# Nanobody substitutions against a Streptomycetaceae monooxygenase family protein

The target is an antibiotic biosynthesis monooxygenase family protein from Streptomycetaceae.

Target sequence: MNEVQNNGATPLAVVAVFRLKGDAAEFEQLLAEQGELMQADAGFRFGILARSAESPDTYVNIAWWRDSVSYLTVVRSYAFASRAMSGIGRLADTRIDRLAALEPDGTLLPADGAEQGLLELAAFDLPEDADRAGFEQRLSGQAASLAARDDVAQVALARSLVRPGGYTALSWRTADGPAADDWPAWAAGQETGRYRVVSVVAPVAV

Starting nanobody binder, numbered sequentially: QVQLVESGGGLVQAGGSLRLSCAASGSLDGALYMGWYRQAPGKQRELVAAINSGGIIIYADSVKGRFTLSRDNAKNTVYLQMNSLKPEDTAVYYCNVNLEASYWGQGTQVTVSS

Predicted structure:
């Protein structure tokens, strides 16, 4: 399941977390330029840049792609790579995850307007000997409970394509509220964050 | 979870050569970018040379034609061959590998005397 040998037809979300070491305005400009490069590819679906509410040096960039091939074509291009290596690499330390929807028919794309709210990300890492099916069942139950709240516009659950036993929940809030205390404390390696969207990148109209 | 160990720095006369090595504790397969940055006293960290997963290599203008980046996937090692060294190349050189996260070596000092 966690092997990266699935075909290029599977939609994915690429989550890049940045720990800024340099000028924020310069960083945001470079991310906007990378967004323009992503936007030009037919497999690009949507993108956001968001800034952590808790740590102003932390940003997340999420790009939604039709498939892995589209994503890799863009990030391997000269224009994208040169900005990433000479610009972003100077300004920030980066962690990147690739996510697929946990449910076969699910989507990780934000619903119309959800991106105008607050994004919560929660990452979970199961130990090798954990009951994955049981964990996934509990995670889905918690997600359903959260999605029923008036201040939650959407909850999407993902499996990591690069972290064995890794999962991520993306929750879109409609208003400020309590942080990610909603997730079970027993999940090993849990990392949570709340992010305010700074900019969005829409696909080019066909 | 990847450790990077640099070697090959040292003191050299202007016009000389050095070869930096960066050995990774695990596979470099799947890295989006890998290469070398440097930082001189009082200056910001700058790219020296890097290669992406598609094989595109970027060099800083100041080192083009003098430095050569290469990798040995079997040894999980990235190399920087530095020829025609100049005093302005004096810096701490850091290996960087971008896998699921940015990993940095501890740095190796290169000092070029005139």

All structures and outcomes described here are computed predictions, plausible but never checked by measurement.

## 1. Y33H/N52H/I58G

In the starting design, the first reference, CDR1 Tyr33 and CDR2 Asn52 and Ile58 all contacted target Met85. Asn52 also met target Ala81 and the Arg76 backbone, while Ile58 lay against target Tyr78 and Ser82. Predicted binding was far weaker, and the mutant could not be placed reliably. Removing so much nonpolar surface around Met85 probably hurt.

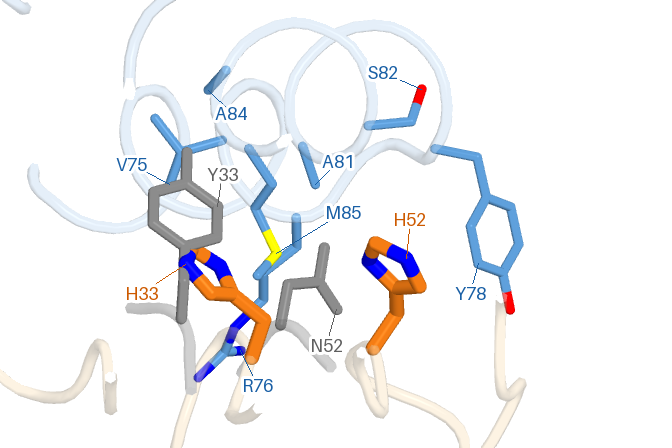
N52H and Y33H near target Arg76, Ala81 and Met85, with old side chains gray, new ones orange and target residues blue. Here and below, any dashes link polar atoms that lie close in one sampled model; some don't hold up in repeat predictions, and the text doesn't count them.

## 2. I51E/I56V/I58Y

Within CDR2, Ile51 grazed target Met85, Ile56 rested on target Tyr78, and Ile58 spanned target Tyr78, Ser82 and Met85. The substitutions were predicted to impair binding severely, leaving no dependable model of the complex. A charge at the usually buried position 51 may have disturbed the loop, or tyrosine may have crowded the target helix.

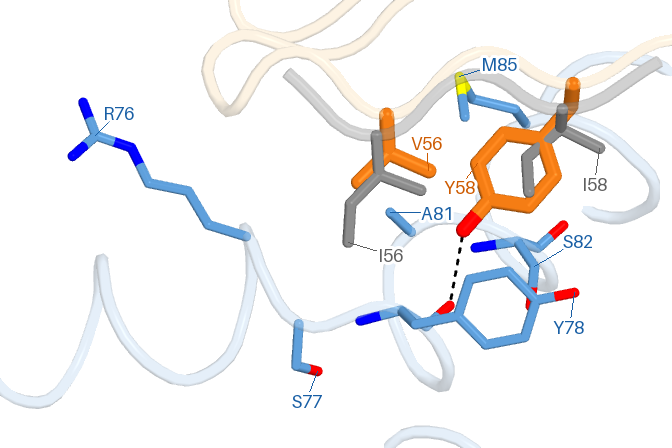
I58Y and I56V beside target Tyr78, Ser82 and Met85.

## 3. L32Y

Leu32 in CDR1 only brushed target Tyr71, Val75 and Ile96. Tyrosine was predicted to be deleterious. It contacted target Ile96 and hydrogen-bonded to its backbone, but binder Asn52 and Ser102 lost hydrogen bonds to the backbones of target Arg76 and Thr94, respectively. Accommodating the ring may have shifted the binder.

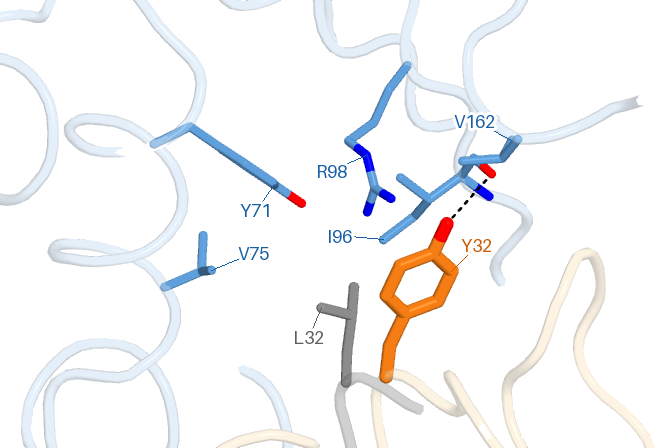
L32Y among target Tyr71, Val75 and Ile96.

## 4. I56V/E100D/S102N

Binder Ile56 touched target Tyr78. In CDR3, Glu100 and Ser102 paired backbone to backbone with target Ile96 and Thr94; Ser102 also contacted target Asp93 and offered its hydroxyl to the Thr94 backbone. The combination was computed to be unfavorable.

Backbone pairing and the Tyr78 contact survived, but Asn102 reproduced neither side-chain interaction, a plausible cause. Elsewhere, binder Trp104 lost its hydrogen bond to target Asp93 and binder Asn52 left target Ala81, although binder Leu32 settled against target Ile96.

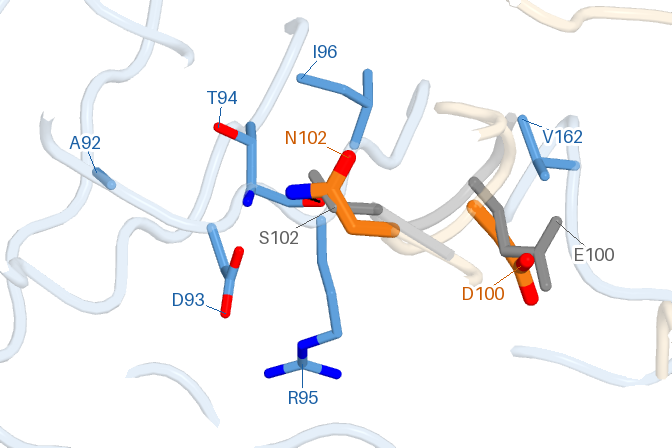
S102N and E100D along target Asp93, Thr94 and Ile96.

## 5. G54S

Gly54 in CDR2 lay just within reach of target Arg76. Serine was predicted to be neutral and was not kept. It remained equally peripheral. Binder Ser102 lost its side-chain hydrogen bond to target Thr94, so that bond alone appeared not to be decisive.

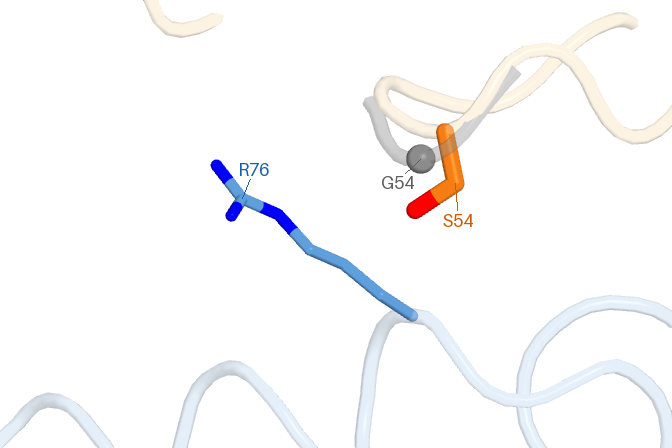
G54S near target Arg76.

## 6. Y33L/N52Y/S53E

Binder Tyr33 and Asn52 flanked target Met85, and both Asn52 and Ser53 hydrogen-bonded to target Arg76. Predicted binding was much weaker, with no trustworthy binding arrangement. Glutamate might seem a natural partner for arginine, but any benefit may have been overwhelmed by losing the ring at 33 and adding bulk at 52.

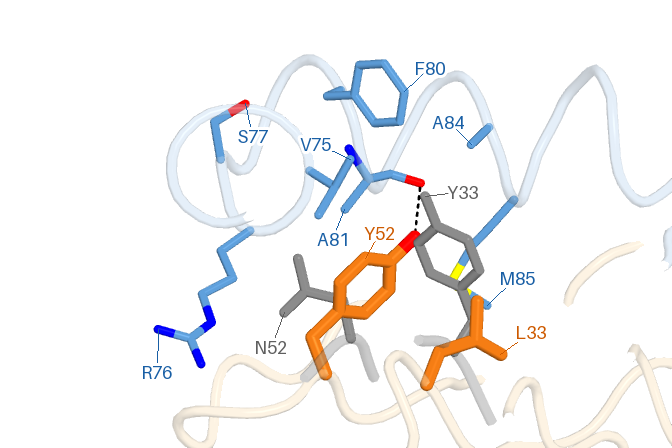
N52Y and Y33L near target Arg76, Ala81 and Met85.

## 7. Y33W

Binder Tyr33 leaned on target Met85. Tryptophan was predicted to improve binding, and this mutant became the reference. Trp33 kept Met85 and reached target Ala84 as well. Its broad indole ring probably covered this nonpolar face of the helix more fully.

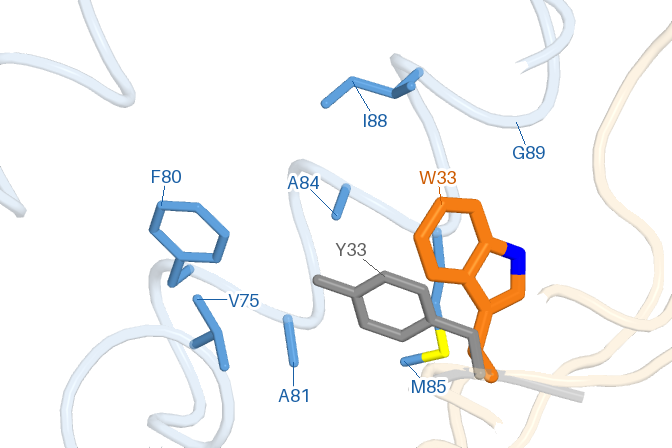
Y33W against target Ala84, Met85, Ile88 and Gly89.

## 8. N52T/S102T

In the reference, binder Asn52 contacted target Ala81 and Met85, while binder Ser102 touched target Asp93 and hydrogen-bonded to Thr94. The pair was computed to be favorable, and both were carried forward.

Thr52 retained only Met85, Thr102 preserved all of serine's interactions, and binder Ser53 lost its hydrogen bond to target Arg76. These contacts do not explain the gain. Threonine's preference for extended backbones may have steadied CDR3 against the target strand, but neither substitution was tested alone.

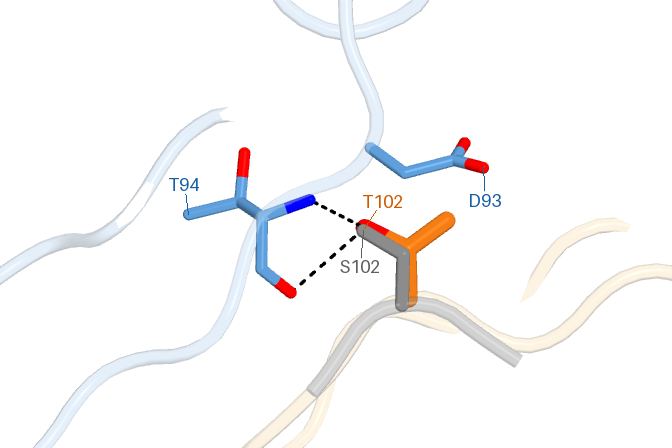
S102T beside target Asp93 and Thr94.

## 9. W33F/S53L/E100D

Binder Trp33 covered target Ala84 and Met85, Ser53 had no lasting partner, and Glu100 paired with the backbone of target Ile96. This mutant was predicted to be strongly deleterious. Phe33 gave up Ala84, and binder Thr52 lost Met85. Asp100 kept its pairing, while Leu53 gained target Arg76 and binder Leu47 gained Met85, apparently too little to offset the smaller ring.

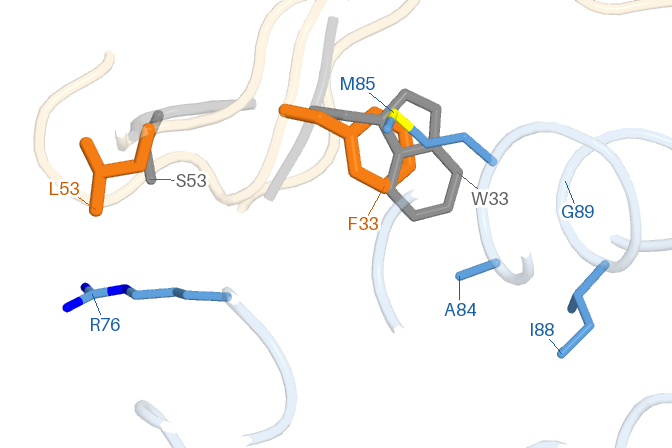
W33F and S53L near target Arg76, Ala84 and Met85.

## 10. I51V/I58L/A101Q

Binder Ile51 skimmed target Met85, Ile58 contacted target Tyr78, Ser82 and Met85, and CDR3 Ala101 sat against target Arg95. Predicted binding was stronger, and all three substitutions entered the reference. Val51 stayed marginal, Leu58 kept Ser82 and Met85 but left Tyr78, and Gln101 remained on Arg95. No new partner accounted for the improvement; leucine's shape or glutamine's reach may have fitted better.

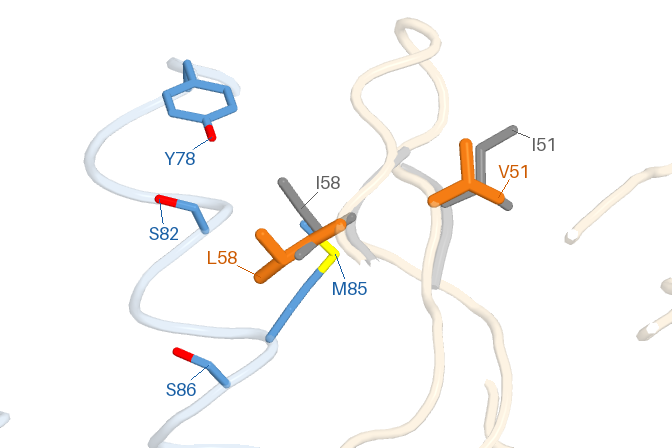
I58L and I51V near target Tyr78, Ser82 and Met85.

## 11. G30F/T52V

Gly30 in CDR1 made no persistent target contact, whereas binder Thr52 touched target Met85. The substitutions were predicted to impair binding greatly. Phe30 found no partner, Val52 moved to target Ala81, and binder Trp33 lost a contact the reference had made with target Ile88. Binder Leu47 gained target Met85, and binder Arg45 hydrogen-bonded to the backbone of target Gly89. Losing either glycine's flexibility or threonine's hydroxyl could have rearranged the loops.

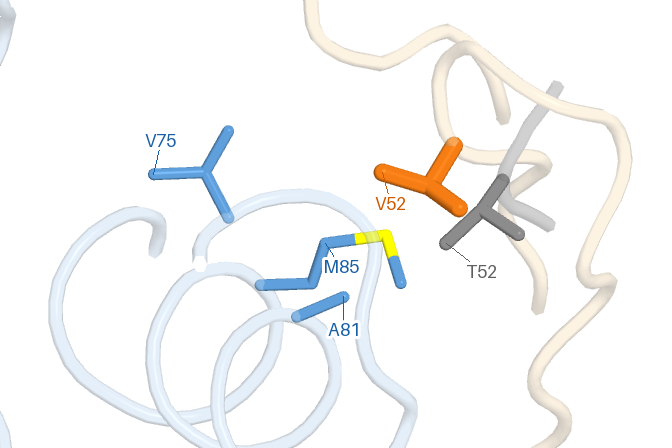
T52V among target Val75, Ala81 and Met85.

## 12. L99W/E100S/T102S

In CDR3, Leu99 had no consistent partner, Glu100 paired with target Ile96, and Thr102 engaged target Asp93 and Thr94. The result was computed to be highly unfavorable. The hydrogen bonds persisted, but Trp99 gained nothing, Ser102 lost Asp93, and binder Trp33 slipped off target Gly89. Because serine had served at 102 earlier, bulk at 99 or the loss of glutamate may also have contributed.

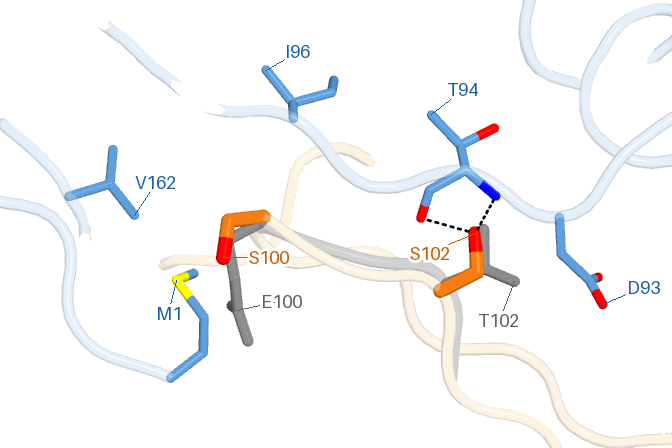
E100S and T102S along target Asp93, Thr94 and Ile96.

## 13. W33I/T102M

Binder Trp33 by now spanned target Ala84, Met85, Ile88 and Gly89, while binder Thr102 held target Asp93 and Thr94. Predicted binding was far weaker, and the binder's position became uncertain. Isoleucine lacks a broad ring and methionine lacks a hydroxyl, so both the helix and strand contacts probably suffered.

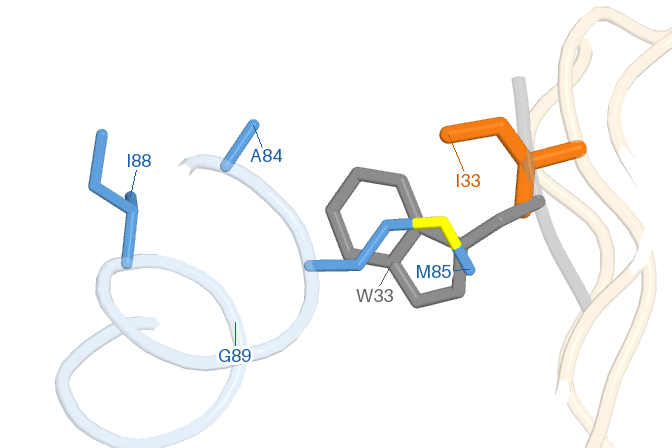
W33I facing target Ala84, Met85, Ile88 and Gly89.

## 14. W33F

Binder Trp33, lying across target Ala84, Met85, Ile88 and Gly89, was this time changed alone. Phenylalanine was predicted to be severely deleterious. It kept Ala84 and Met85 but fell short of Ile88 and Gly89. Aromatic character was apparently insufficient without tryptophan's size, which could also explain much of mutant 9.

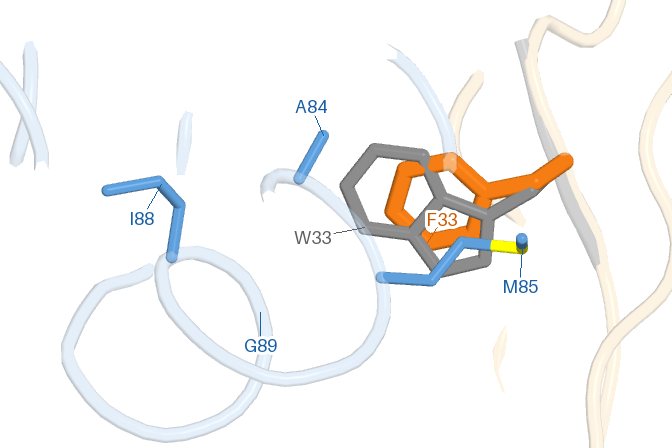
W33F beside target Ala84, Met85, Ile88 and Gly89.

## 15. T102I

Binder Thr102 contacted target Asp93 and hydrogen-bonded to target Thr94 through both backbone and side chain. Isoleucine was predicted to impair binding drastically, and no reliable complex emerged. It shares threonine's branching but replaces the hydroxyl with an ethyl group. That probably removed a hydrogen bond while pushing nonpolar bulk into a tight, polar site.

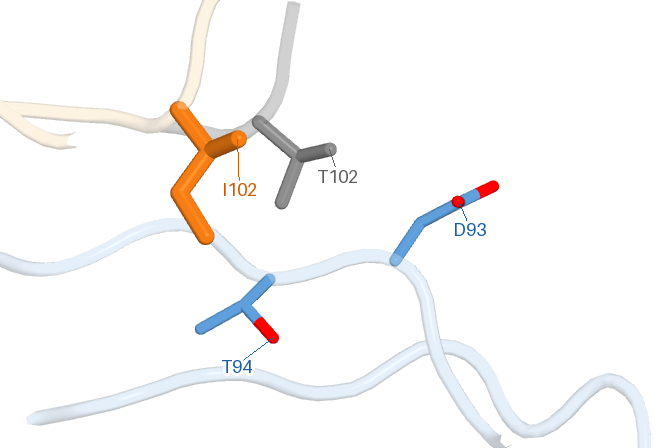
T102I next to target Asp93 and Thr94.

## 16. S53W/Q101L

Binder Ser53 had no stable target contact, and binder Gln101 lay against target Arg95. Together the substitutions were computed to be very unfavorable. Trp53 merely grazed target Arg76 and Leu101 stayed on Arg95, so the contacts left the loss unexplained. Both placed hydrophobic groups near arginines, which may have been a poor match.

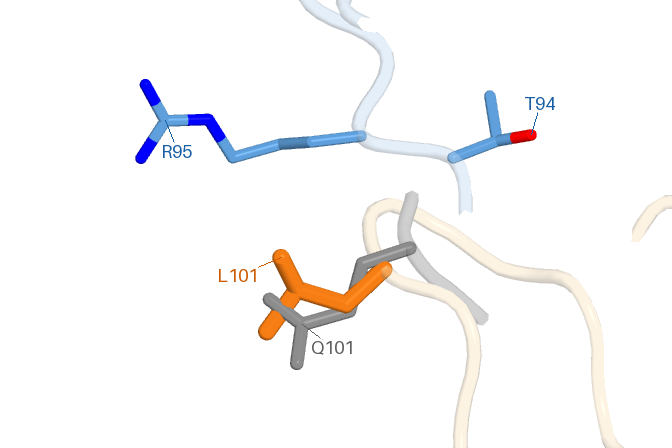
Q101L beside target Thr94 and Arg95.

## The best design and what the target wants

Mutant 10 was the best overall, carrying Y33W/I51V/N52T/I58L/A101Q/S102T. Its predicted binding was far stronger than that of the starting design, and its interface was modelled with confidence.

Final sequence: QVQLVESGGGLVQAGGSLRLSCAASGSLDGALWMGWYRQAPGKQRELVAAVTSGGIILYADSVKGRFTLSRDNAKNTVYLQMNSLKPEDTAVYYCNVNLEQTYWGQGTQVTVSS

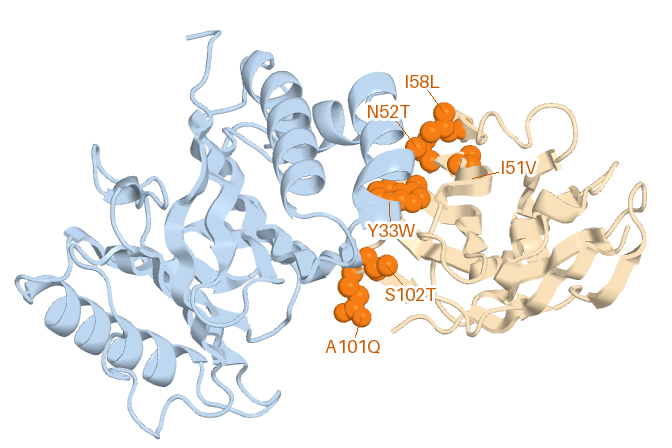
The final complex, with the target pale blue, the binder pale orange and side chains differing from the start shown as orange spheres.

Against the target helix, the predictions favored nonpolar cover around Met85, above all tryptophan at binder position 33. Small Ala50 and Thr52 and aliphatic Ile56 and Leu58 completed the binder's patch, although Thr52 and Leu58 were only introduced in combinations.

Along the target strand, they favored backbone pairing from binder positions 100 and 102, with a small hydroxyl-bearing side chain at 102. Threonine filled that role in the best design, beside Glu100 and Gln101. Unvaried framework residues also contributed: binder Tyr37 and Leu47 met the target helix, while binder Arg45 formed a salt bridge and Trp104 a hydrogen bond with target Asp93.

The predictions argued against shrinking binder Trp33, placing a larger hydrophobic residue at 102, or putting tyrosine at 32. Bulky substitutions at 30, 52, 53 and 99 appeared only in combinations with weaker predicted binding, so they warrant caution, though their individual effects remain unknown.